User: The target is an aldehyde-activating protein from Alphaproteobacteria: MLISGQCLCGAVHYRGETEPQFQVKCYCTDCRKSSAAGHAAMMGFAREAIAVSGEVKEFHSRADSGTEVARAFCPICGSGIYSKNAAMPHLIFLRASTLDNPDLFAPQIVVWAARAPSWDPVAKGIQAFSEGPPRG

The starting binder is a nanobody: EVQLVESGGGLVQAGGSLRLFCAASGFTLINIPIAWLRQAPGKRREWVALIISDEFTFYADSVKDRFTISRDNAKNTVSLQMNSLKPEDTAIYFCARWLSSKLDLWGQGTQVTVSS

Computed backbone of the complex, before any changes:
């Protein structure tokens, strides 16, 4: 699969030729706030299979699970590009909203579904977990 | 040939515990997500648990805090520890490999029966 995407202003872009390991919608509070939407749409790839070009800025925080998460965004336009989770150091999670072809995103699970706001409901027919991973 | 084989099913009284095992042959489980699903008589197959990594696990609401999914890479197995079992947990339990965003390989299933 050929993957490419970019931020709103084009200063940050990524490319890869690989298959996603999984495709997820996350409704946790951090994902809602960092995406400026009701949820984050994320594609997980082997980190070395994705080449990111352009300067990003990273915001570091600790998830509810206790795990360190780095969220990268374009410092010029603010577009969220990817996240890195210390519990899965071999993966990079690209924001599907930045894909050049957004229809490549085919989510198969929803996590933290209990946190979905009323205006961004979880679609029927997709496997939804009310909460995310246990503490650890 | 690649396959998954479940074991550890059986009959247990309500409140009891069982541990299921999912053994992989022909491939390694390292970095491969594994799901447990179950099917009760007359019902559709439902997701029970998913392990992506040791720190990244998910559970259906009906089993949360009672079931624990874990991986043993040395034994090339995934296990499901089931505690505080209820009659409604009675089902055939399947493990399945999640590869390229699909459940592409399934075991044959193991029966779990929980009596009151």

Where do they meet?

Expert: With each chain numbered sequentially, CDR1 sits at target H90, and CDR3 at target Q108 and I109. CDR2 covers target F22, A87, M88, V111 and the F129–P133 loop, which the framework also touches. All structures and binding outcomes here are computed, not measured.

User: Call the best design so far the template. How does S100→P affect the bound state?

Expert: It is predicted to be destabilised, so the starting design remains the template. In CDR3, serine grazes target E19 and P20. Proline rests against P20, but binder W98 loses its hydrogen bond to target Q108, perhaps because proline restricts the loop's backbone.

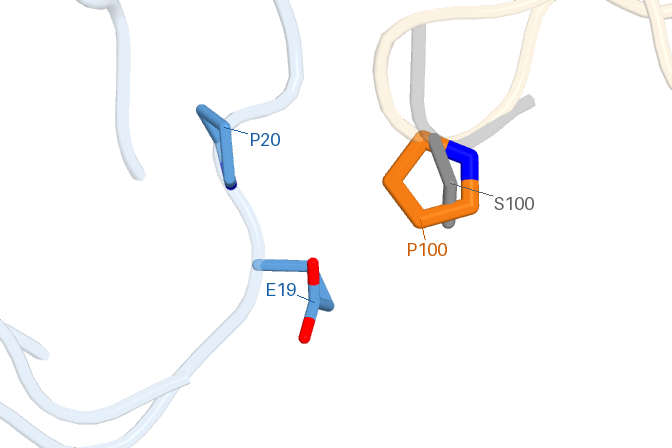
S100→P beside target E19 and P20, with the old side chain gray, the new one orange and target residues blue. Dashes in these pictures mark polar contacts in a single prediction; some don't hold up in repeat predictions, and the text doesn't count them.

User: Do N31→D, F56→W and W98→L make it bind better?

Expert: Yes, predicted binding goes up, and this design becomes the template. In CDR1, D31 still meets target H90, while CDR2's larger W56 ring stays on target M88 and P133. In CDR3, L98 touches target Q108 but gives up tryptophan's hydrogen bond and its contact with target I109. No single substitution can take the credit.

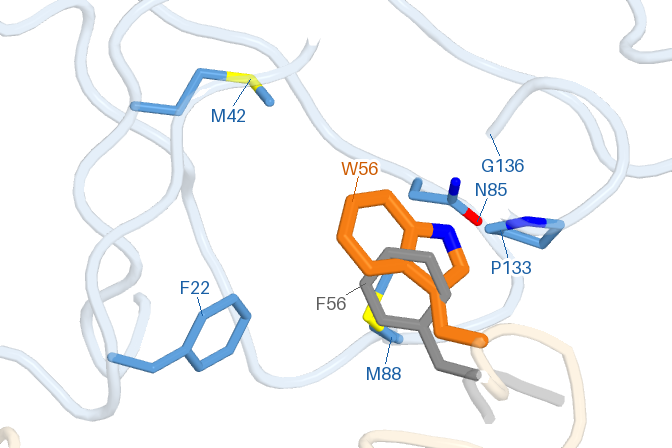
F56→W with target F22, M88 and P133.

User: If we make L99→G, do we lose affinity?

Expert: No, a gain is predicted, and G99 is carried forward. Leucine only brushes target Q21, whereas glycine's backbone hydrogen-bonds to target Q108. Binder S100 also gains a backbone bond to target Q23, suggesting that flexibility lets CDR3 settle differently.

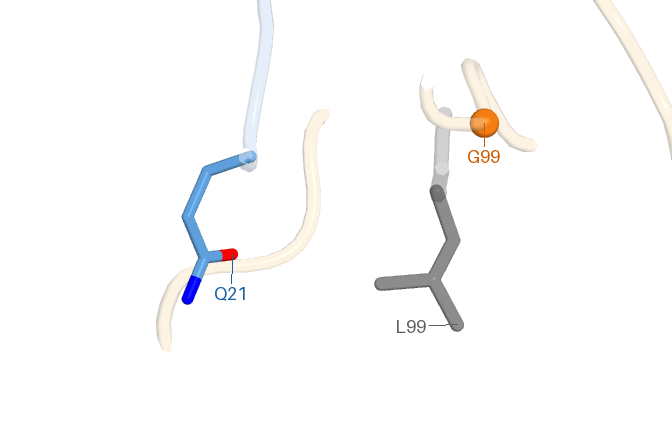
L99→G beside target Q21.

User: What does S101→D do to the bound state?

Expert: Its modelled stability is about the same, so the template keeps S101. Serine skims target Q108, and aspartate skims target Q23 and Q108, so the added charge appears to find no partner.

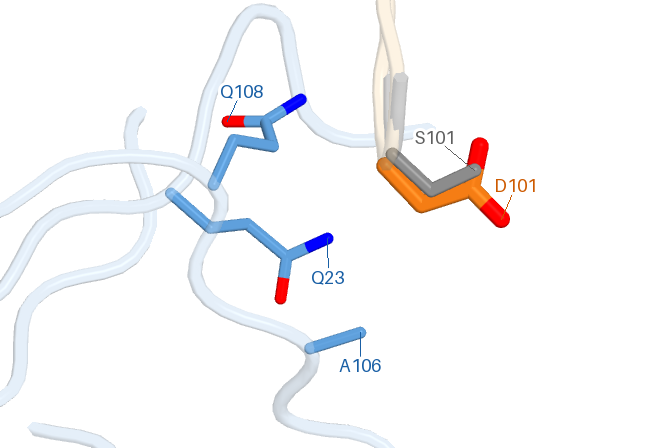
S101→D near target Q23, A106 and Q108.

User: Do P33→L, F58→Y and Y59→W improve binding?

Expert: Yes, predicted binding rises, and all three enter the template. CDR1's L33 lies against target F22, as proline does. In CDR2, Y58 keeps phenylalanine's contacts with target V111, F129, G132 and P133, adding W112 and E131. W59 trades a glancing touch on target F129 for packing against G132 and P133. Broader coverage of this loop may explain their joint gain.

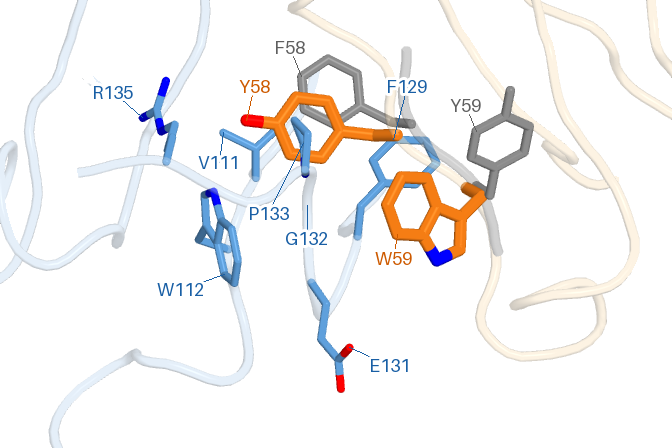
F58→Y and Y59→W with target V111, W112, F129, G132 and P133.

User: Does reverting with G99→L cost affinity?

Expert: No, computed affinity increases, and leucine rejoins the template. Glycine's bond to target Q108 goes, but leucine now packs against target Q21, while binder S100 and S101 gain backbone-to-backbone bonds with target Q21 and P20, respectively. The preference at position 99 seems to depend on the surrounding substitutions.

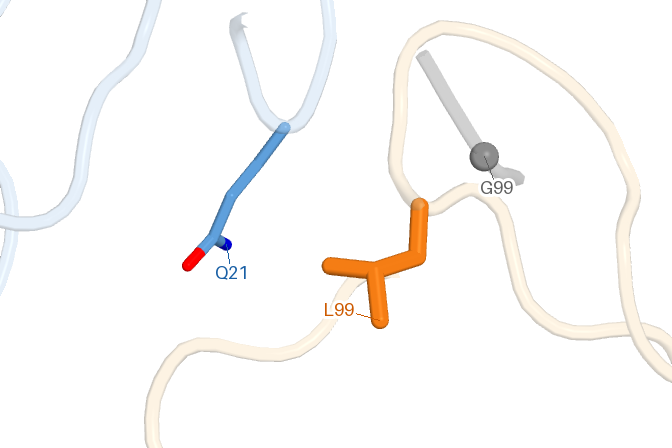
G99→L beside target Q21.

User: How would you characterise the impact of Y58→L?

Expert: The modelled complex is destabilised, so Y58 stays. Leucine retains target V111, F129, G132 and P133 but misses W112 and E131. Hydrophobicity alone apparently cannot replace the ring's reach.

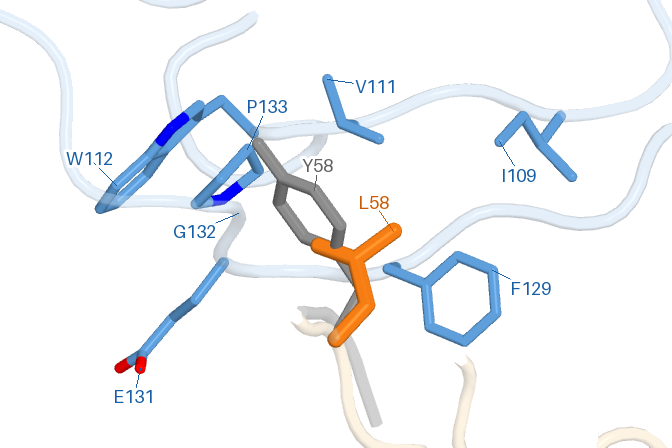
Y58→L with target V111, W112, F129 and E131.

User: Does S101→W give better binding?

Expert: No, it is predicted to bind worse and is dropped. Tryptophan spreads over target M1, P20, Q23 and A106 and hydrogen-bonds to E19. However, serine's hydrogen bonds to target P20, Q21 and Q23 disappear from this position, and the extra packing probably does not compensate.

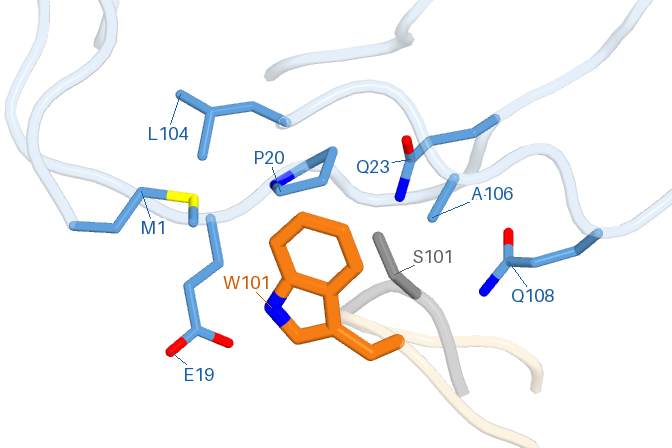
S101→W among target M1, E19, P20, Q23 and A106.

User: If we make Y58→N, do we lose affinity?

Expert: Yes, predicted affinity falls sharply, and the template stands. Asparagine hydrogen-bonds to the backbone of target W112 but leaves G132 and P133. A small amide seems a poor replacement for a ring on this largely nonpolar patch.

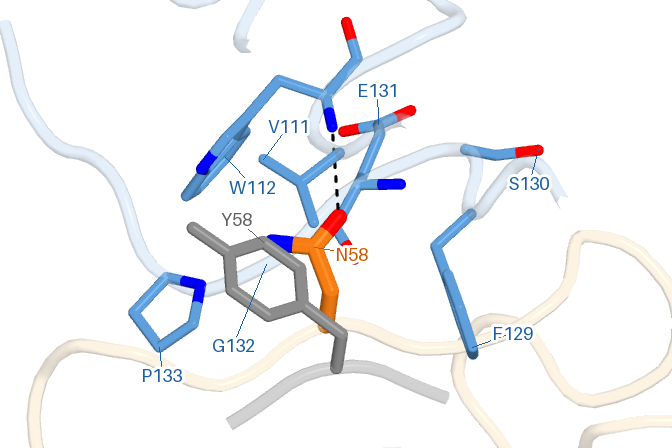
Y58→N with target W112, F129, G132 and P133.

User: How do D31→Y, L50→Y and L98→V affect the bound state?

Expert: It is predicted to be greatly destabilised, so none is kept. In the template, D31 bonds to target H90, CDR2's L50 meets target I109 and F129, and L98 meets target F22 and Q108. This design cannot be placed reliably, so there are no new contacts to explain the loss.

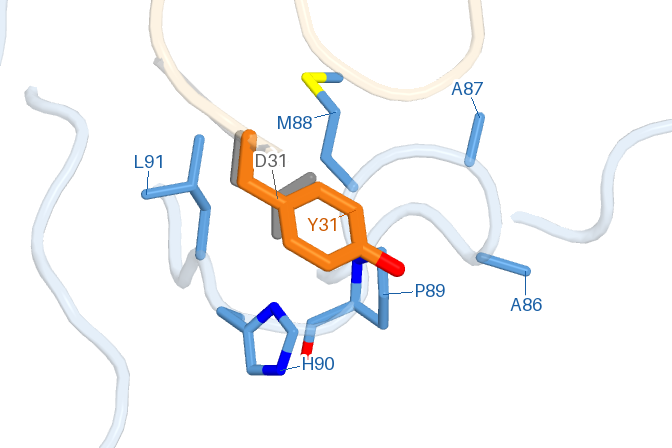
D31→Y laid onto the template's pose, near target M88, H90 and L91.

User: Do D31→E, L33→W and Y58→D strengthen binding?

Expert: No, predicted binding is far worse, and the template is unchanged. The substitutions lengthen the acid beside target H90, add bulk at target F22 and replace the ring on target V111 and F129 with a charge. Any could hurt, but no dependable binding geometry emerges to show which.

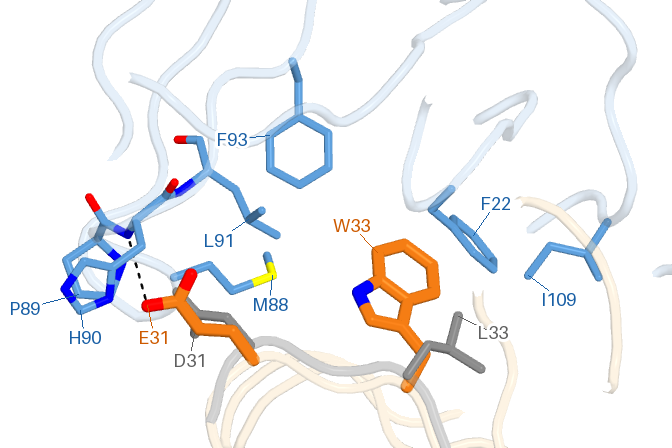
D31→E and L33→W with target F22, M88 and H90.

User: Do we lose affinity with D31→N alone?

Expert: Yes, computed affinity falls, so D31 stays. Aspartate hydrogen-bonds to the side chain and backbone of target H90, touches M88 and L91, and bonds to Q21 through its own backbone. Asparagine merely rests on H90. Their sizes are similar, so the carboxylate probably secures this network.

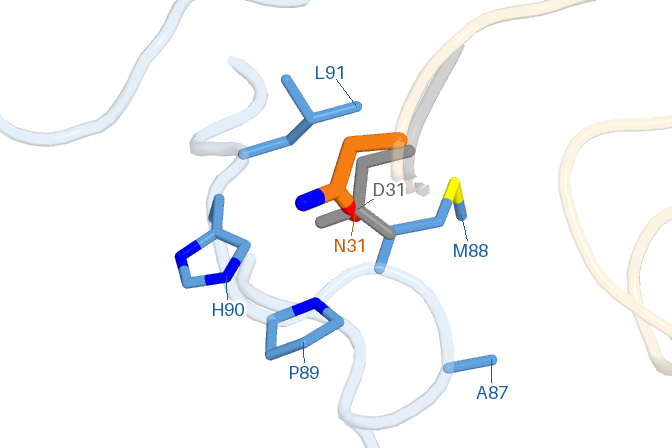
D31→N beside target M88, H90 and L91.

User: What is the impact of L99→D on the complex?

Expert: Its predicted stability is essentially unaltered, and L99 remains. Aspartate hardly reaches target Q21, suggesting that leucine's packing there contributes little by itself.

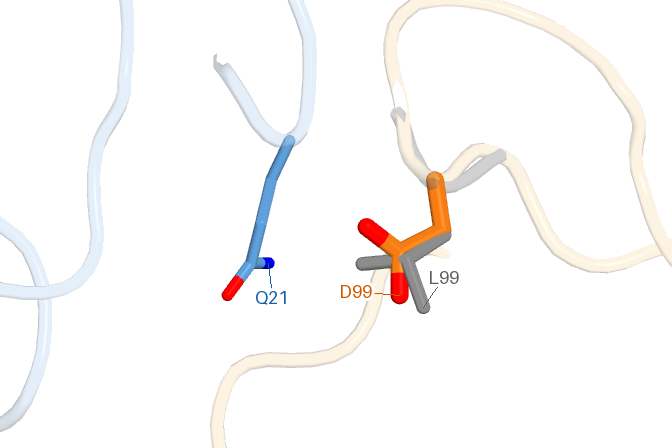
L99→D beside target Q21.

User: Does L50→V make it bind better?

Expert: No, modelled binding stays about the same, and the template keeps L50. The shorter valine holds target F129 but loses I109, a contact that appears dispensable at this position.

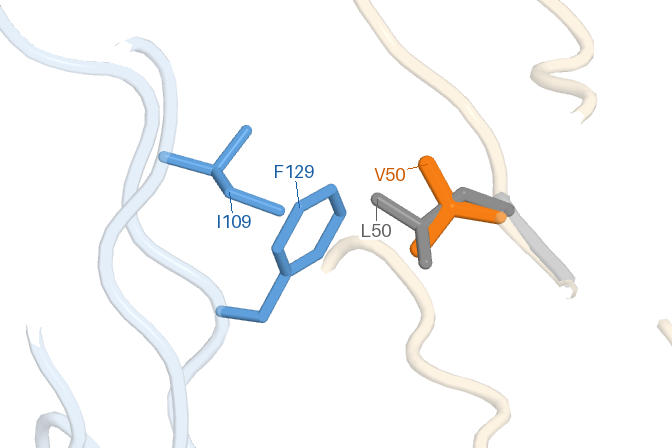
L50→V with target I109 and F129.

User: Would I30→R, D31→G and L50→D cost affinity?

Expert: Yes, a large loss is predicted, with no trustworthy placement, so the template stands. Binder I30 only grazes target H90, but glycine removes the carboxylate bonded to that histidine, and D50 would put charge against nonpolar target I109 and F129. Both are plausible causes, though neither is isolated.

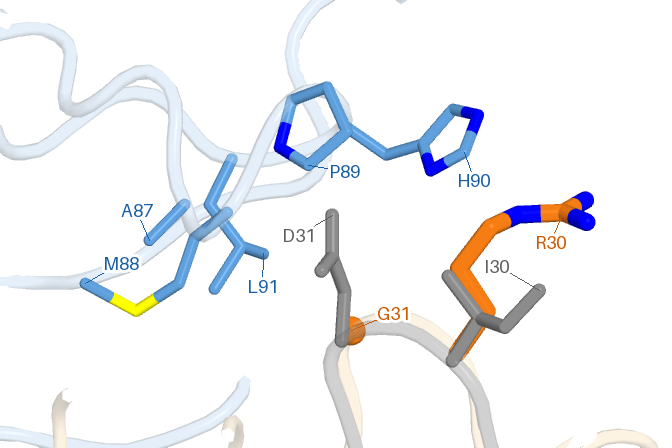
D31→G and I30→R laid onto the template's pose, near target M88, H90 and L91.

User: How does the bound state respond to I52→G, S53→H and S100→N?

Expert: It is strongly destabilised in the prediction, so none carries forward. In CDR2, glycine loses isoleucine's packing on target F22 and M88, while H53 keeps target A87 and adds M88. N100 preserves the backbone bond to target Q21 and touches E19. The missing hydrophobic side chain may outweigh these additions.

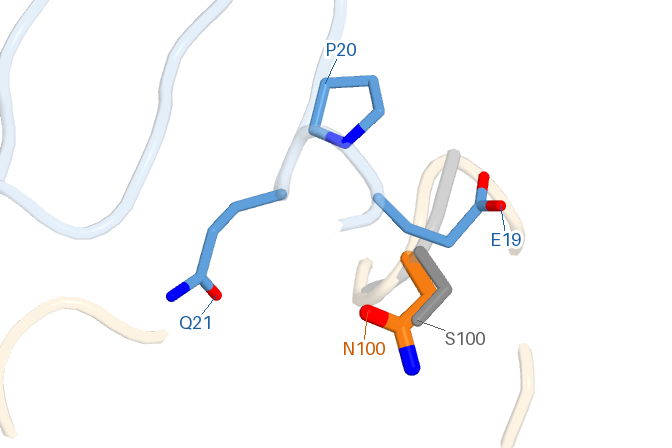
S100→N beside target E19, P20 and Q21.

User: Is binding better with L33→R, E55→D and S100→M?

Expert: No, it is expected to be much weaker, and the template holds. R33 leaves target F22 to hydrogen-bond with Q21, CDR2's shorter D55 loses target S65 and A87, and M100 swaps the backbone bond with target Q21 for contact with E19. Binder D31 also loses its bonds to target H90, so the damage may be distributed.

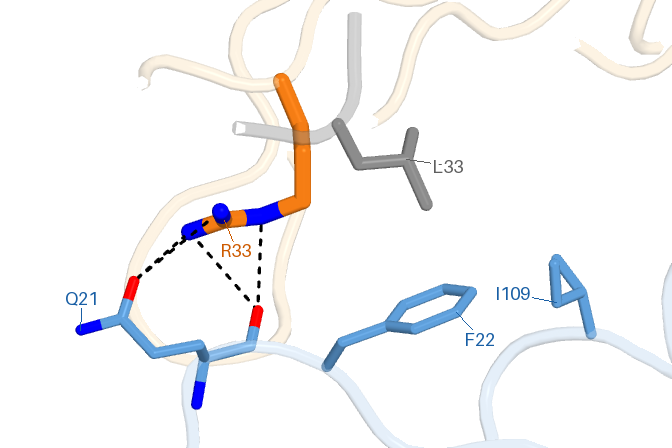
L33→R with target Q21, F22 and I109.

User: If we make I32→N, E55→F and S100→D, does affinity drop?

Expert: Yes, predicted affinity drops steeply, and the design is set aside. In CDR1, N32 loses a faint touch on target Q21. F55 keeps target A87 but not S65, and D100 meets target E19 instead of pairing with Q21. Repulsion between those acids could contribute, as could binder D31 losing target M88, L91 and its bond to the H90 backbone.

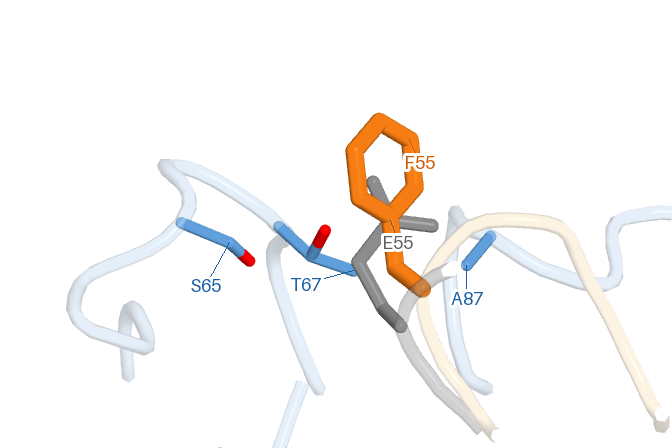
E55→F near target S65, T67 and A87.

User: Which design is best overall?

Expert: The template carrying N31→D, P33→L, F56→W, F58→Y, Y59→W and W98→L has a confidently modelled interface and is predicted to bind far better than the start: EVQLVESGGGLVQAGGSLRLFCAASGFTLIDILIAWLRQAPGKRREWVALIISDEWTYWADSVKDRFTISRDNAKNTVSLQMNSLKPEDTAIYFCARLLSSKLDLWGQGTQVTVSS

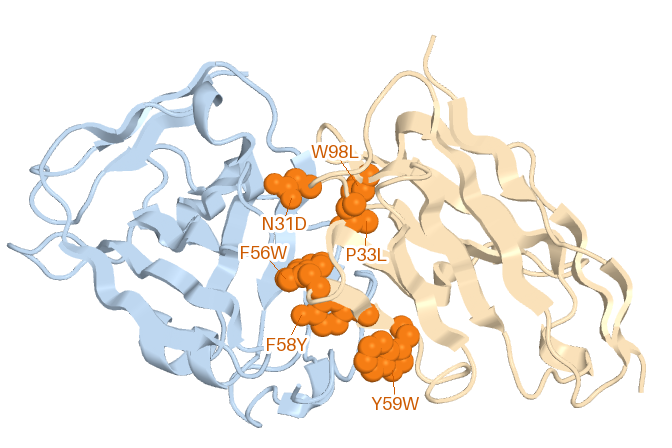
The final complex, with the target pale blue, the binder pale orange and side chains that differ from the start as orange spheres.

User: What does this target want from a binder?

Expert: The predictions most clearly favour aspartate at binder 31 for target H90, tyrosine at 58 for the patch around target V111, W112 and P133, and a small polar residue at 101, where CDR3 pairs with the backbone of target P20 and Q21.

Hydrophobic binder residues L33, I52, W56 and L98 collectively cover target F22, M88 and I109, though their individual contributions are unresolved. The framework adds W47 against target F129, D61 bonded to target S130 and K64 in a salt bridge with target E131. Binder position 50 tolerates valine, and 99 tolerates aspartate.

In the binder, the predictions argue against neutralising D31, removing the ring at 58, or placing proline at 100 or tryptophan at 101. More tentatively, they disfavour stripping the side chain from 52 or putting charge at 33 or 50.